Engineer: The target is a GRAM domain-containing protein from Staphylococcus.

Target sequence: MEITTNCSLKTFIYRRVSVPGSLTLTNHHLTFASFSLTNSPLNIQIPLEDIKKVKLKKGIFIKSLGIFYNNDWYVFKYFQDDNYNKIYNHLNQKQK

Starting antibody Fv: VH: QVQLVQSGAEVKKPGASVKVSCKASGYTLTRLAIHWVRQAPGQGLEWVGWIDFYNGDTFYAQKFRGRVTMTRDTSISTAYMELSRLRSDDTAVYYCARRRSILISGALAYWGRGTLVTVSS VL: QAVLTQPPSVSGAPGQRVTISCTGSSSLFEDGEGLHWYQQLPGTAPKLLIYGGDKRRSGVPDRFSGSKSGTSASLAITGLQAEDEADYYCQSVDESSDDEVFGGGTQLTVL

Structure prediction before any mutation:
Amino acid sequence: MEITTNCSLKTFIYRRVSVPGSLTLTNHHLTFASFSLTNSPLNIQIPLEDIKKVKLKKGIFIKSLGIFYNNDWYVFKYFQDDNYNKIYNHLNQKQK
Amino acid sequence: QVQLVQSGAEVKKPGASVKVSCKASGYTLTRLAIHWVRQAPGQGLEWVGWIDFYNGDTFYAQKFRGRVTMTRDTSISTAYMELSRLRSDDTAVYYCARRRSILISGALAYWGRGTLVTVSS
Amino acid sequence: QAVLTQPPSVSGAPGQRVTISCTGSSSLFEDGEGLHWYQQLPGTAPKLLIYGGDKRRSGVPDRFSGSKSGTSASLAITGLQAEDEADYYCQSVDESSDDEVFGGGTQLTVL
């Protein structure tokens, strides 16, 4: 199964930057692929077993999905559809 | 592994300028800014701004715009902060600091020991 | 200009629990993973204690913990020890200006 949503990864490269890309859930991985930064370490494939914490924050108009992996928070915002809910629900079910 | 080594203490008259240096070692070429934070005696931490080591871009706190200039020399891995038109209330310890990662959870994990700048007549 | 507000001082006896609050406008709390805590011992540079709202830096004892809710964050210290006597700062980035903002700091006294 493959679930994809377009979103932005929040970063502090050399200043605050929201990097647009796609977030894809498969059976074994969560993958972020930026639309423009081809060789960036922000292009990442995270094994689901290595995700230590998942959280979904509800703002007034903005949802934020946080993935704790490798001692950092990967924070995704500006989701272009509702598929972020399916991704969160799947990841949260794996969290006991 | 990352070390930030700052220049020595400075004593200045009002109206002068001061230039503080911060040499990074163990630094990778990843895009991580050097931040400058000051602390007046008995006071809290105050962010001054940052400089991107890669491209030289700067961003200054509004209070310091027009008086602060940050530069870097990549050949010696050194960032500089220059503050002009000094006043007595610019007396402070000036720290350089660096984030631990390019993600928003990348807090200021590496700090220099600070440079005392004293502005007195 | 956005402000992070901390109590100027807190105190506790050895072994007790203390908390230090950090409050501000919503623009300072939009990304709770961007809220951090620093310890500053007398005469030294600040030291990163808690990052990402609730994650301890390597080497920080588990009696230090961070939490947040809404436009408020809290640093808790349990089993208070004499060496915990220091100044503590919260820090975030203001989403509206991209300024880095430190709280005013909290002086912890161990009685």

Analyst: Every structure and every effect on binding here is computed rather than measured, reflecting how a structure prediction model judges the interface.

Engineer: With each chain numbered sequentially, H: and L: marking the binder's heavy and light chains, and target residues unprefixed, the first trial is H:Asn55 to Trp in CDR-H2. How does it fare?

Analyst: It is predicted to bind far more weakly than the starting design, which remains the reference, meaning the best design so far. H:Asn55 only grazes Tyr14, and with Trp there the binder cannot be placed reliably. The large indole may not fit beside Tyr14, but that is an inference.

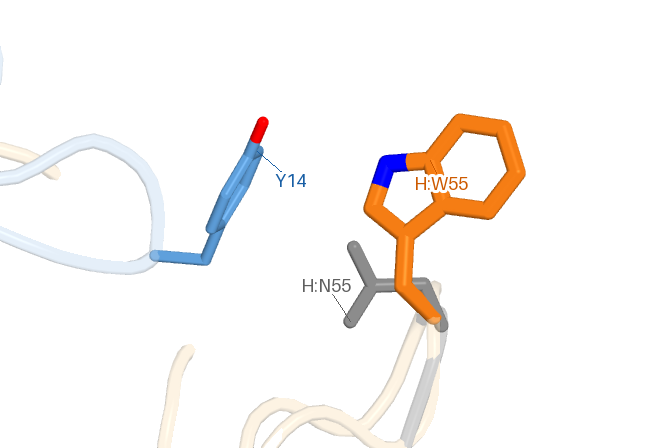
H:Asn55 to Trp near Tyr14, laid onto the earlier design's pose, with the old side chain gray, the new one orange and target residues blue. In every panel, a dashed line is a polar contact in that particular model; the text follows the consensus of the predictions, so the two can differ.

Engineer: What about L:Lys55 to Ile, in CDR-L2?

Analyst: Predicted affinity is higher, and this variant becomes the reference. L:Lys55 rests against Phe68 and Trp73, but holds its positive charge close to Lys53. Ile keeps both aromatic contacts and also lies against Lys53. The likely benefit is that repulsion disappears while nonpolar contact stays.

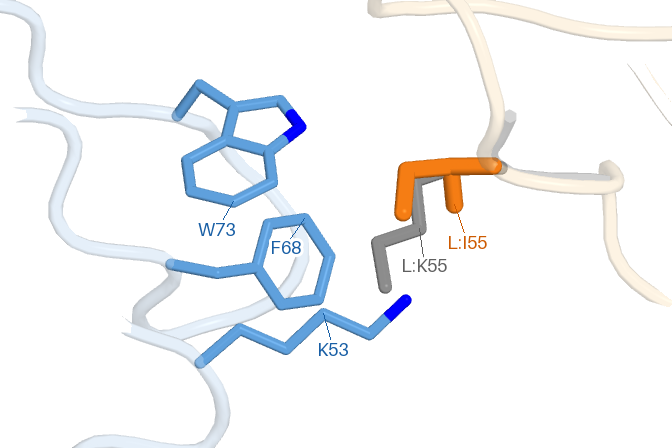
L:Lys55 to Ile, with Lys53, Phe68 and Trp73.

Engineer: On that background, what does H:Tyr54 to Val do in CDR-H2?

Analyst: It is predicted to be neutral, so Tyr stays. Neither side chain has a consistent target contact in this comparison. Elsewhere, H:Trp50 gains a hydrogen bond to the Tyr14 backbone, while L:Lys68 comes near the like charge of the target's Lys55.

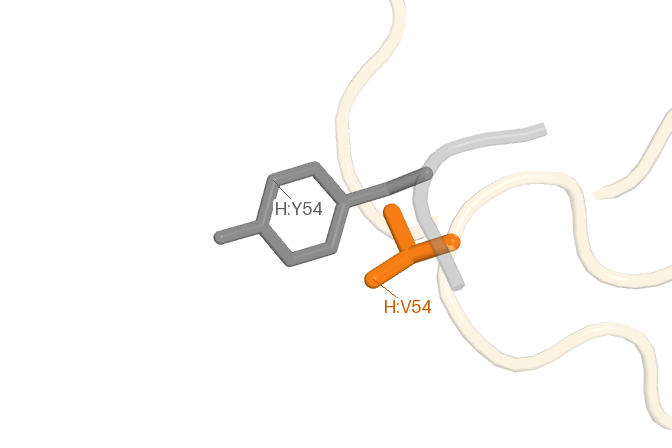
H:Tyr54 to Val, with no target residue close enough to be drawn.

Engineer: Suppose L:Ile55 to Leu in CDR-L2 comes with L:Val93 to Glu in CDR-L3.

Analyst: The pair is inferior by the score and is dropped. Leu retains only Phe68, giving up Lys53 and Trp73. Glu keeps Val's contact with Phe12 and adds a salt bridge to Arg16, but L:Asp31 loses its bridge to Lys10. H:His35 also gains contact with Phe12, and H:Trp50 a hydrogen bond to the Tyr14 backbone. Poorer packing or the rearranged charges could outweigh those gains, and the two edits cannot be separated.

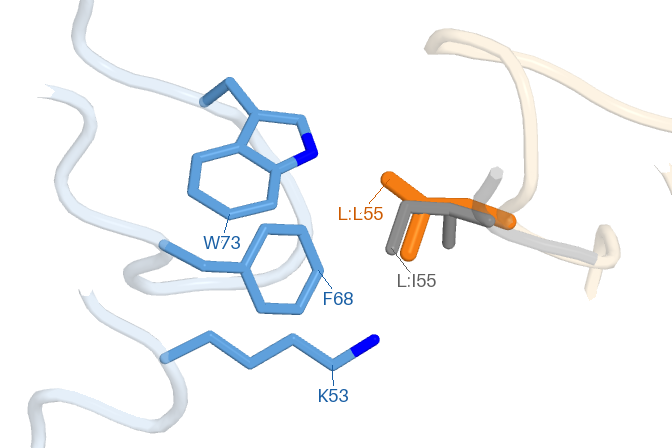
L:Ile55 to Leu, with Lys53, Phe68 and Trp73.

Engineer: How does H:Arg99 to Glu, in CDR-H3, compare?

Analyst: It is predicted to destabilize the complex severely, so Arg stays. Arg lies against Phe12, whereas the Glu variant has no dependable placement. A long cationic side chain can suit an aromatic ring, and a shorter, negative one is plausibly a poor substitute.

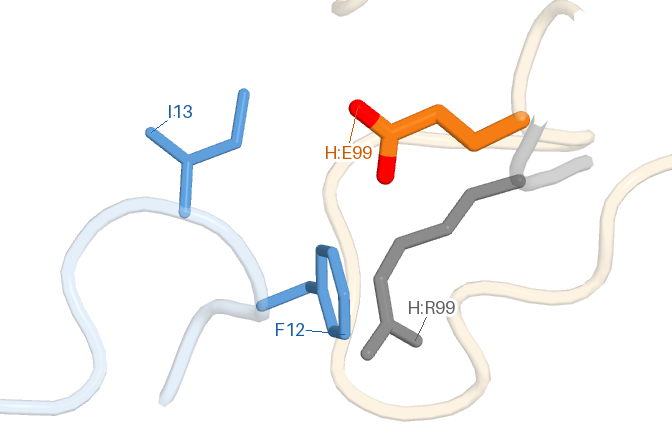
H:Arg99 to Glu, with Phe12 and Ile13.

Engineer: And H:Trp50 to Tyr, in CDR-H2?

Analyst: Predicted affinity is about the same, and the reference stands. Trp contacts Arg15 in this reference. Tyr touches Phe12, Tyr14 and Arg15 and hydrogen bonds to the Tyr14 backbone. Either aromatic seems to serve, and the added contacts bring no clear advantage.

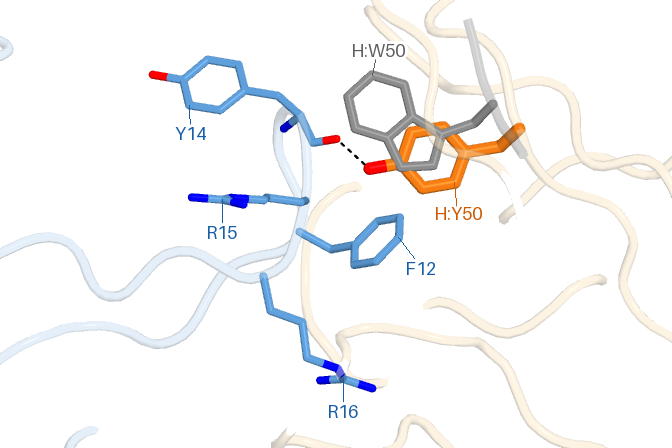
H:Trp50 to Tyr, with Phe12, Tyr14, Arg15 and Arg16.

Engineer: The next trial combines H:Phe59 to Glu in CDR-H2 with H:Ser101 to Lys in CDR-H3.

Analyst: That is predicted to be strongly deleterious, and neither edit is kept. H:Phe59 has no lasting target contact, while H:Ser101 hydrogen bonds to Asp72. Lys might look like a natural partner for that acid, but it may be too long for the space Ser occupies. The variant's binding geometry is uncertain, and either edit could contribute.

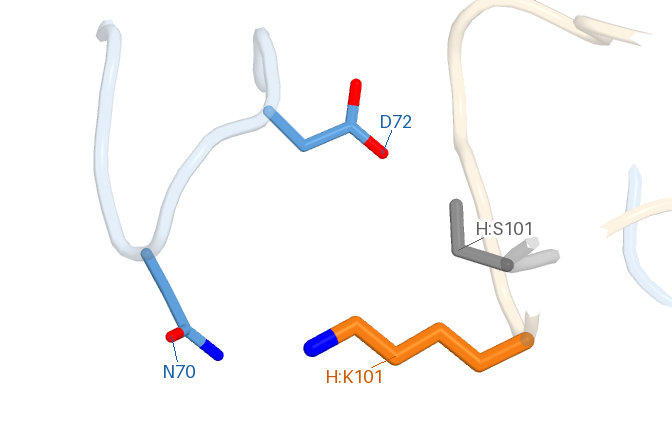
H:Ser101 to Lys, with Asn70 and Asp72.

Engineer: What happens with H:Leu103 to Lys in CDR-H3, together with L:Val93 to Gln in CDR-L3?

Analyst: Predicted affinity is far lower, so the reference is unchanged. H:Leu103 nestles against Leu9, Asp72 and Tyr74, and L:Val93 against Phe12. Both edits put polar groups where nonpolar ones meet the target, which could carry a cost in shedding water. No trustworthy arrangement emerges for the variant, and neither edit can be singled out.

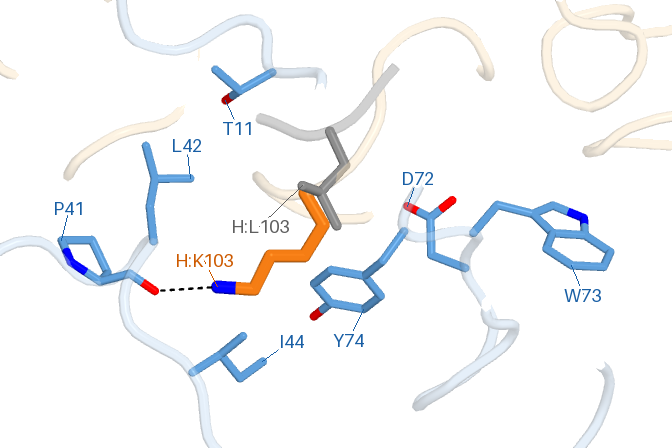
H:Leu103 to Lys, with target residues including Leu42, Asp72 and Tyr74.

Engineer: What does L:Asp98 to Ser do, in CDR-L3?

Analyst: It is level with the reference by the score and is not adopted. Asp only brushes Arg16, and Ser is just as marginal against Arg15 and Arg16. The charge seems to matter little at this edge of the interface.

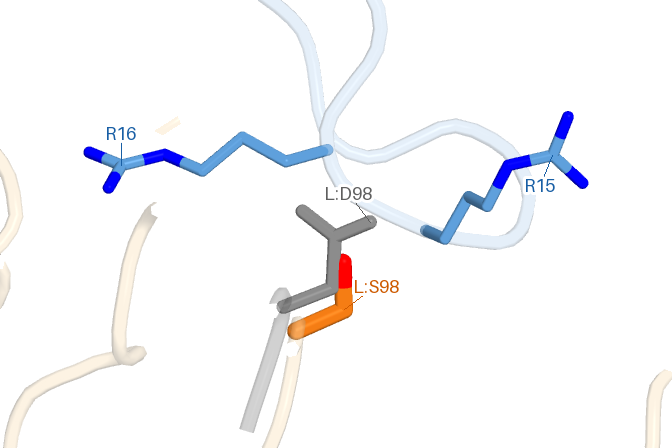
L:Asp98 to Ser, with Arg15 and Arg16.

Engineer: How about H:Ser101 to Met, in CDR-H3?

Analyst: The variant is predicted to bind much more weakly, and Ser stays. Met lacks the hydroxyl that can bond to Asp72, and the complex is no longer modelled with confidence. A need for a small polar residue here would fit both this result and the earlier pair containing Lys.

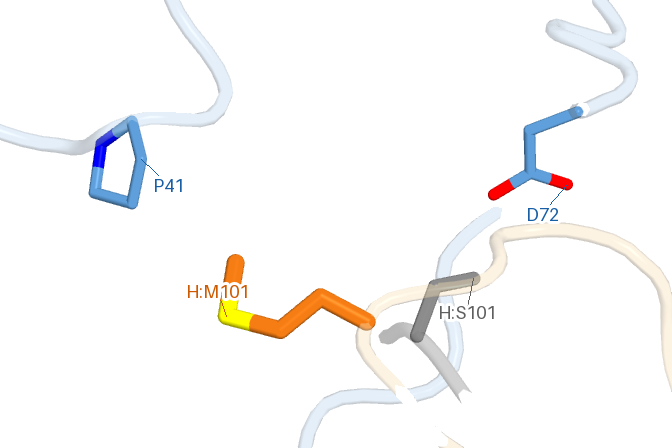
H:Ser101 to Met, with Pro41 and Asp72.

Engineer: Back in CDR-L3, what comes of L:Asp98 to Glu?

Analyst: The edit is predicted to be neutral, so Asp remains. Asp's faint contact with Arg16 becomes a faint contact with Arg15 and Arg16, and L:Asp31 loses its salt bridge to Lys10. With Asp, Ser and Glu all comparable, the position looks tolerant.

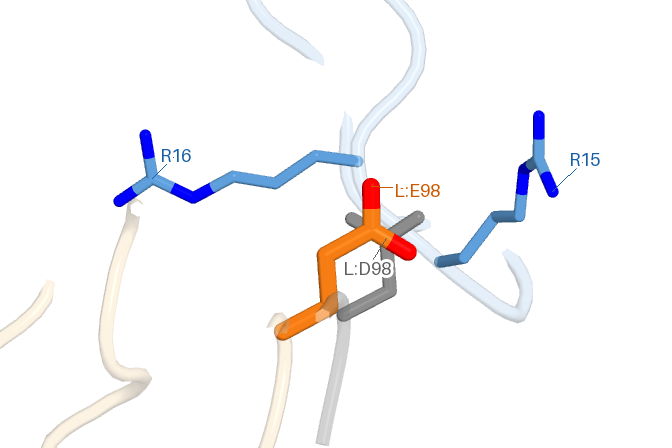
L:Asp98 to Glu, with Arg15 and Arg16.

Engineer: Now take H:Leu32 to Phe in CDR-H1 with L:Gly32 to Asp in CDR-L1.

Analyst: Together they are predicted to stabilize the complex, and both join L:Ile55 in the reference. Neither Leu nor Phe at the heavy-chain position engages the target consistently. L:Gly32 hardly reaches Lys57, whereas Asp forms a salt bridge with it, extending an acidic loop along a basic surface. That bridge is the visible candidate for the gain, but no variant isolates it, and Phe could act indirectly.

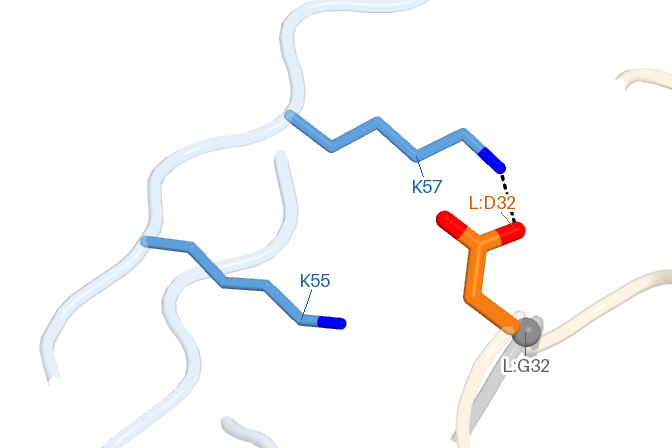
L:Gly32 to Asp, with the target's Lys55 and Lys57.

Engineer: What about H:Asp52 to Ser in CDR-H2, plus H:Leu103 to Phe in CDR-H3?

Analyst: Predicted affinity is essentially unchanged, and neither is carried forward. Ser keeps Asp's contact with Tyr14 and adds a hydrogen bond to it. Phe keeps Asp72 and Tyr74 but trades Leu9 for Leu42 and Ile44. This largely nonpolar patch may accept either hydrophobic residue, although opposing effects of the two edits could also cancel.

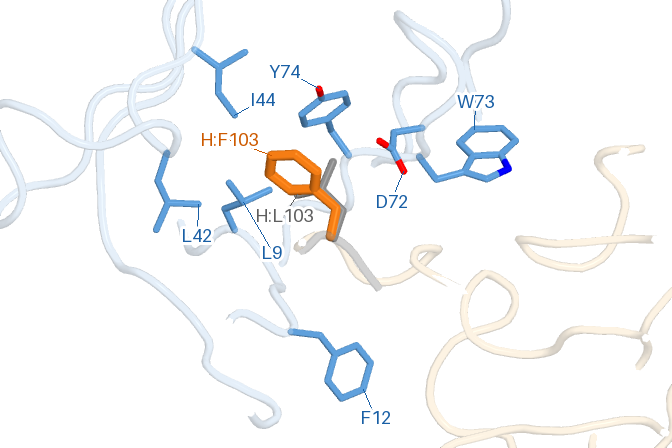
H:Leu103 to Phe, with target residues including Leu9, Leu42, Ile44, Asp72 and Tyr74.

Engineer: How does H:Trp50 to Tyr in CDR-H2 fare on the current reference?

Analyst: It is again predicted to be neutral, and Trp stays. Both rings lie against Tyr14 and Arg15, and Tyr adds its hydrogen bond to the Tyr14 backbone. Agreement across two backgrounds suggests that the ring contact matters more than this extra bond.

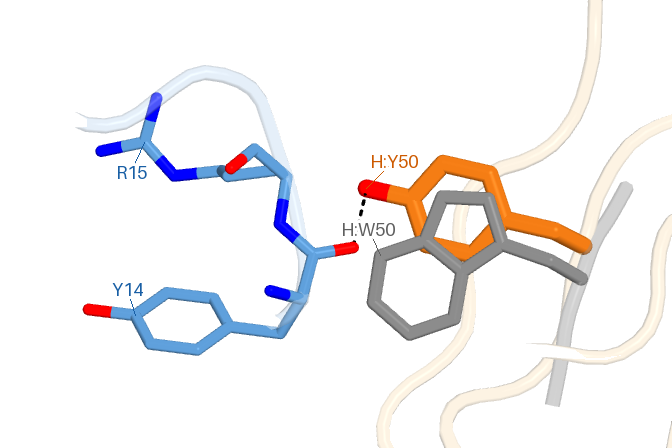
H:Trp50 to Tyr, with Tyr14 and Arg15.

Engineer: And H:Ile104 to Phe, in CDR-H3?

Analyst: It is predicted to bind more weakly and is set aside. Ile fits among Lys10, Thr11, Phe12 and Val75, while Phe retains only Lys10 and Thr11. The hydrogen bond from H:Ser105 to Asp72 also goes, as do the salt bridges from L:Glu30 to Lys77 and L:Asp31 to Arg16, though L:Ile55 gains contact with Trp73. The broad ring probably fits less well than branched Ile and disturbs its surroundings.

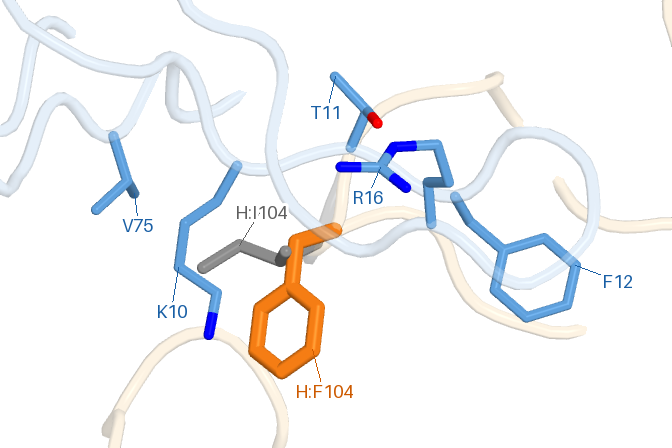
H:Ile104 to Phe, with Lys10, Thr11, Phe12, Arg16 and Val75.

Engineer: What is the effect of L:Glu95 to Asp, in CDR-L3?

Analyst: The two are comparable by the score, so Glu is retained. Both form salt bridges with Lys10 and Arg16, and in the variant H:Phe59 picks up contact with Arg15. Those flexible basic side chains can presumably reach an acid of either length.

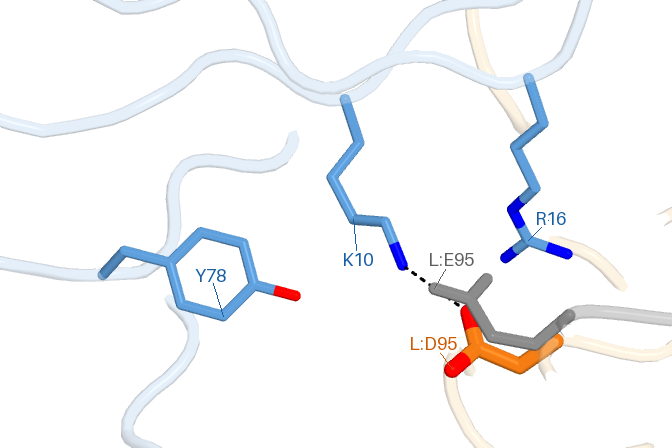
L:Glu95 to Asp, with Lys10, Arg16 and Tyr78.

Engineer: How does H:Asp52 to Ala, in CDR-H2, compare?

Analyst: It is superior by the score and becomes the reference. Asp and Ala both sit against Tyr14, so the contacts do not explain the gain. A small nonpolar group may suit that ring better than a carboxylate. Ser also removes the charge, in a trial with no net gain, but it is polar and comes with a second edit.

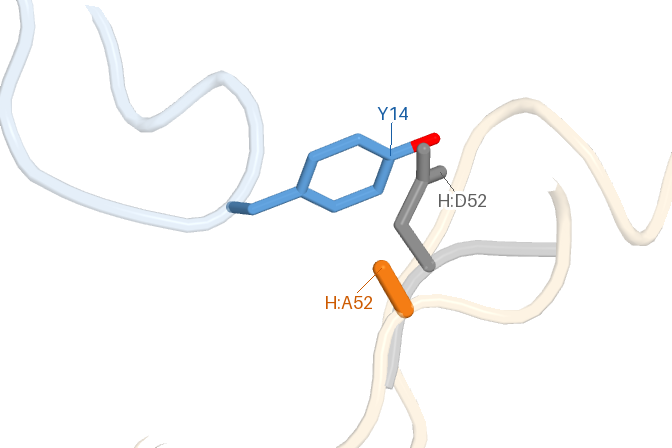
H:Asp52 to Ala, with Tyr14.

Engineer: What does H:Arg99 to Glu in CDR-H3 do on this background?

Analyst: It is predicted to be strongly deleterious here too, and Arg is kept. Glu scarcely reaches Phe12, where Arg makes steady contact, and the binder shifts on the target. H:Ile104 loses Lys10 and Phe12, and the H:Thr30 backbone loses its hydrogen bond to Tyr14. New contacts from H:His35 to Phe12, the L:Glu30 backbone to Lys57 and L:Asp32 to the target's Lys55 do not compensate. Arg may help hold the whole loop in position.

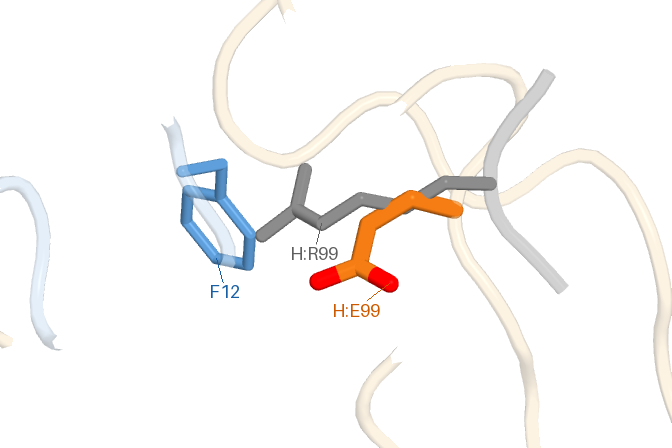
H:Arg99 to Glu, with Phe12.

Engineer: Which design is the best overall?

Analyst: The one carrying L:Lys55 to Ile, H:Leu32 to Phe, L:Gly32 to Asp and H:Asp52 to Ala. It is far superior to the starting design by the score, and its interface is predicted with confidence.

Final design: VH: QVQLVQSGAEVKKPGASVKVSCKASGYTLTRFAIHWVRQAPGQGLEWVGWIAFYNGDTFYAQKFRGRVTMTRDTSISTAYMELSRLRSDDTAVYYCARRRSILISGALAYWGRGTLVTVSS VL: QAVLTQPPSVSGAPGQRVTISCTGSSSLFEDDEGLHWYQQLPGTAPKLLIYGGDIRRSGVPDRFSGSKSGTSASLAITGLQAEDEADYYCQSVDESSDDEVFGGGTQLTVL

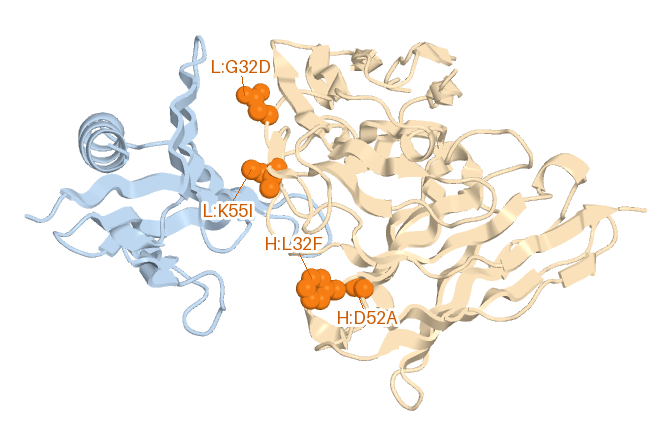
The whole final complex, with the target pale blue, the binder pale orange and the side chains that differ from the start as orange spheres.

Engineer: So what does this target want from a binder?

Analyst: The predictions favor a closely fitted CDR-H3. H:Arg99 lies against Phe12, and H:Ile102 pairs backbones with Phe12 while touching Ile13 and Leu42. Hydrophobic H:Leu103 meets Leu9 and Tyr74, and branched H:Ile104 reaches Phe12 and Val75. Asp72 takes a salt bridge from H:Arg100 and hydrogen bonds from the small, polar H:Ser101 and H:Ser105.

Around that loop, they favor acids from L:Glu30 through L:Glu33, facing the target's Lys10, Arg16, Lys55, Lys57 and Lys77. They also favor nonpolar L:Ile55 beside Lys53 and Phe68, small H:Ala52 against Tyr14, and Trp or Tyr at H:50 beside Tyr14 and Arg15. Either acid serves at L:95, and L:98 is permissive.

They argue against an acid at H:99, long side chains at H:101, Phe at H:104, Trp at H:55 and a positive charge next to Lys53. Polar replacements at H:103 and L:93 also look unfavorable, though that evidence comes only from paired edits.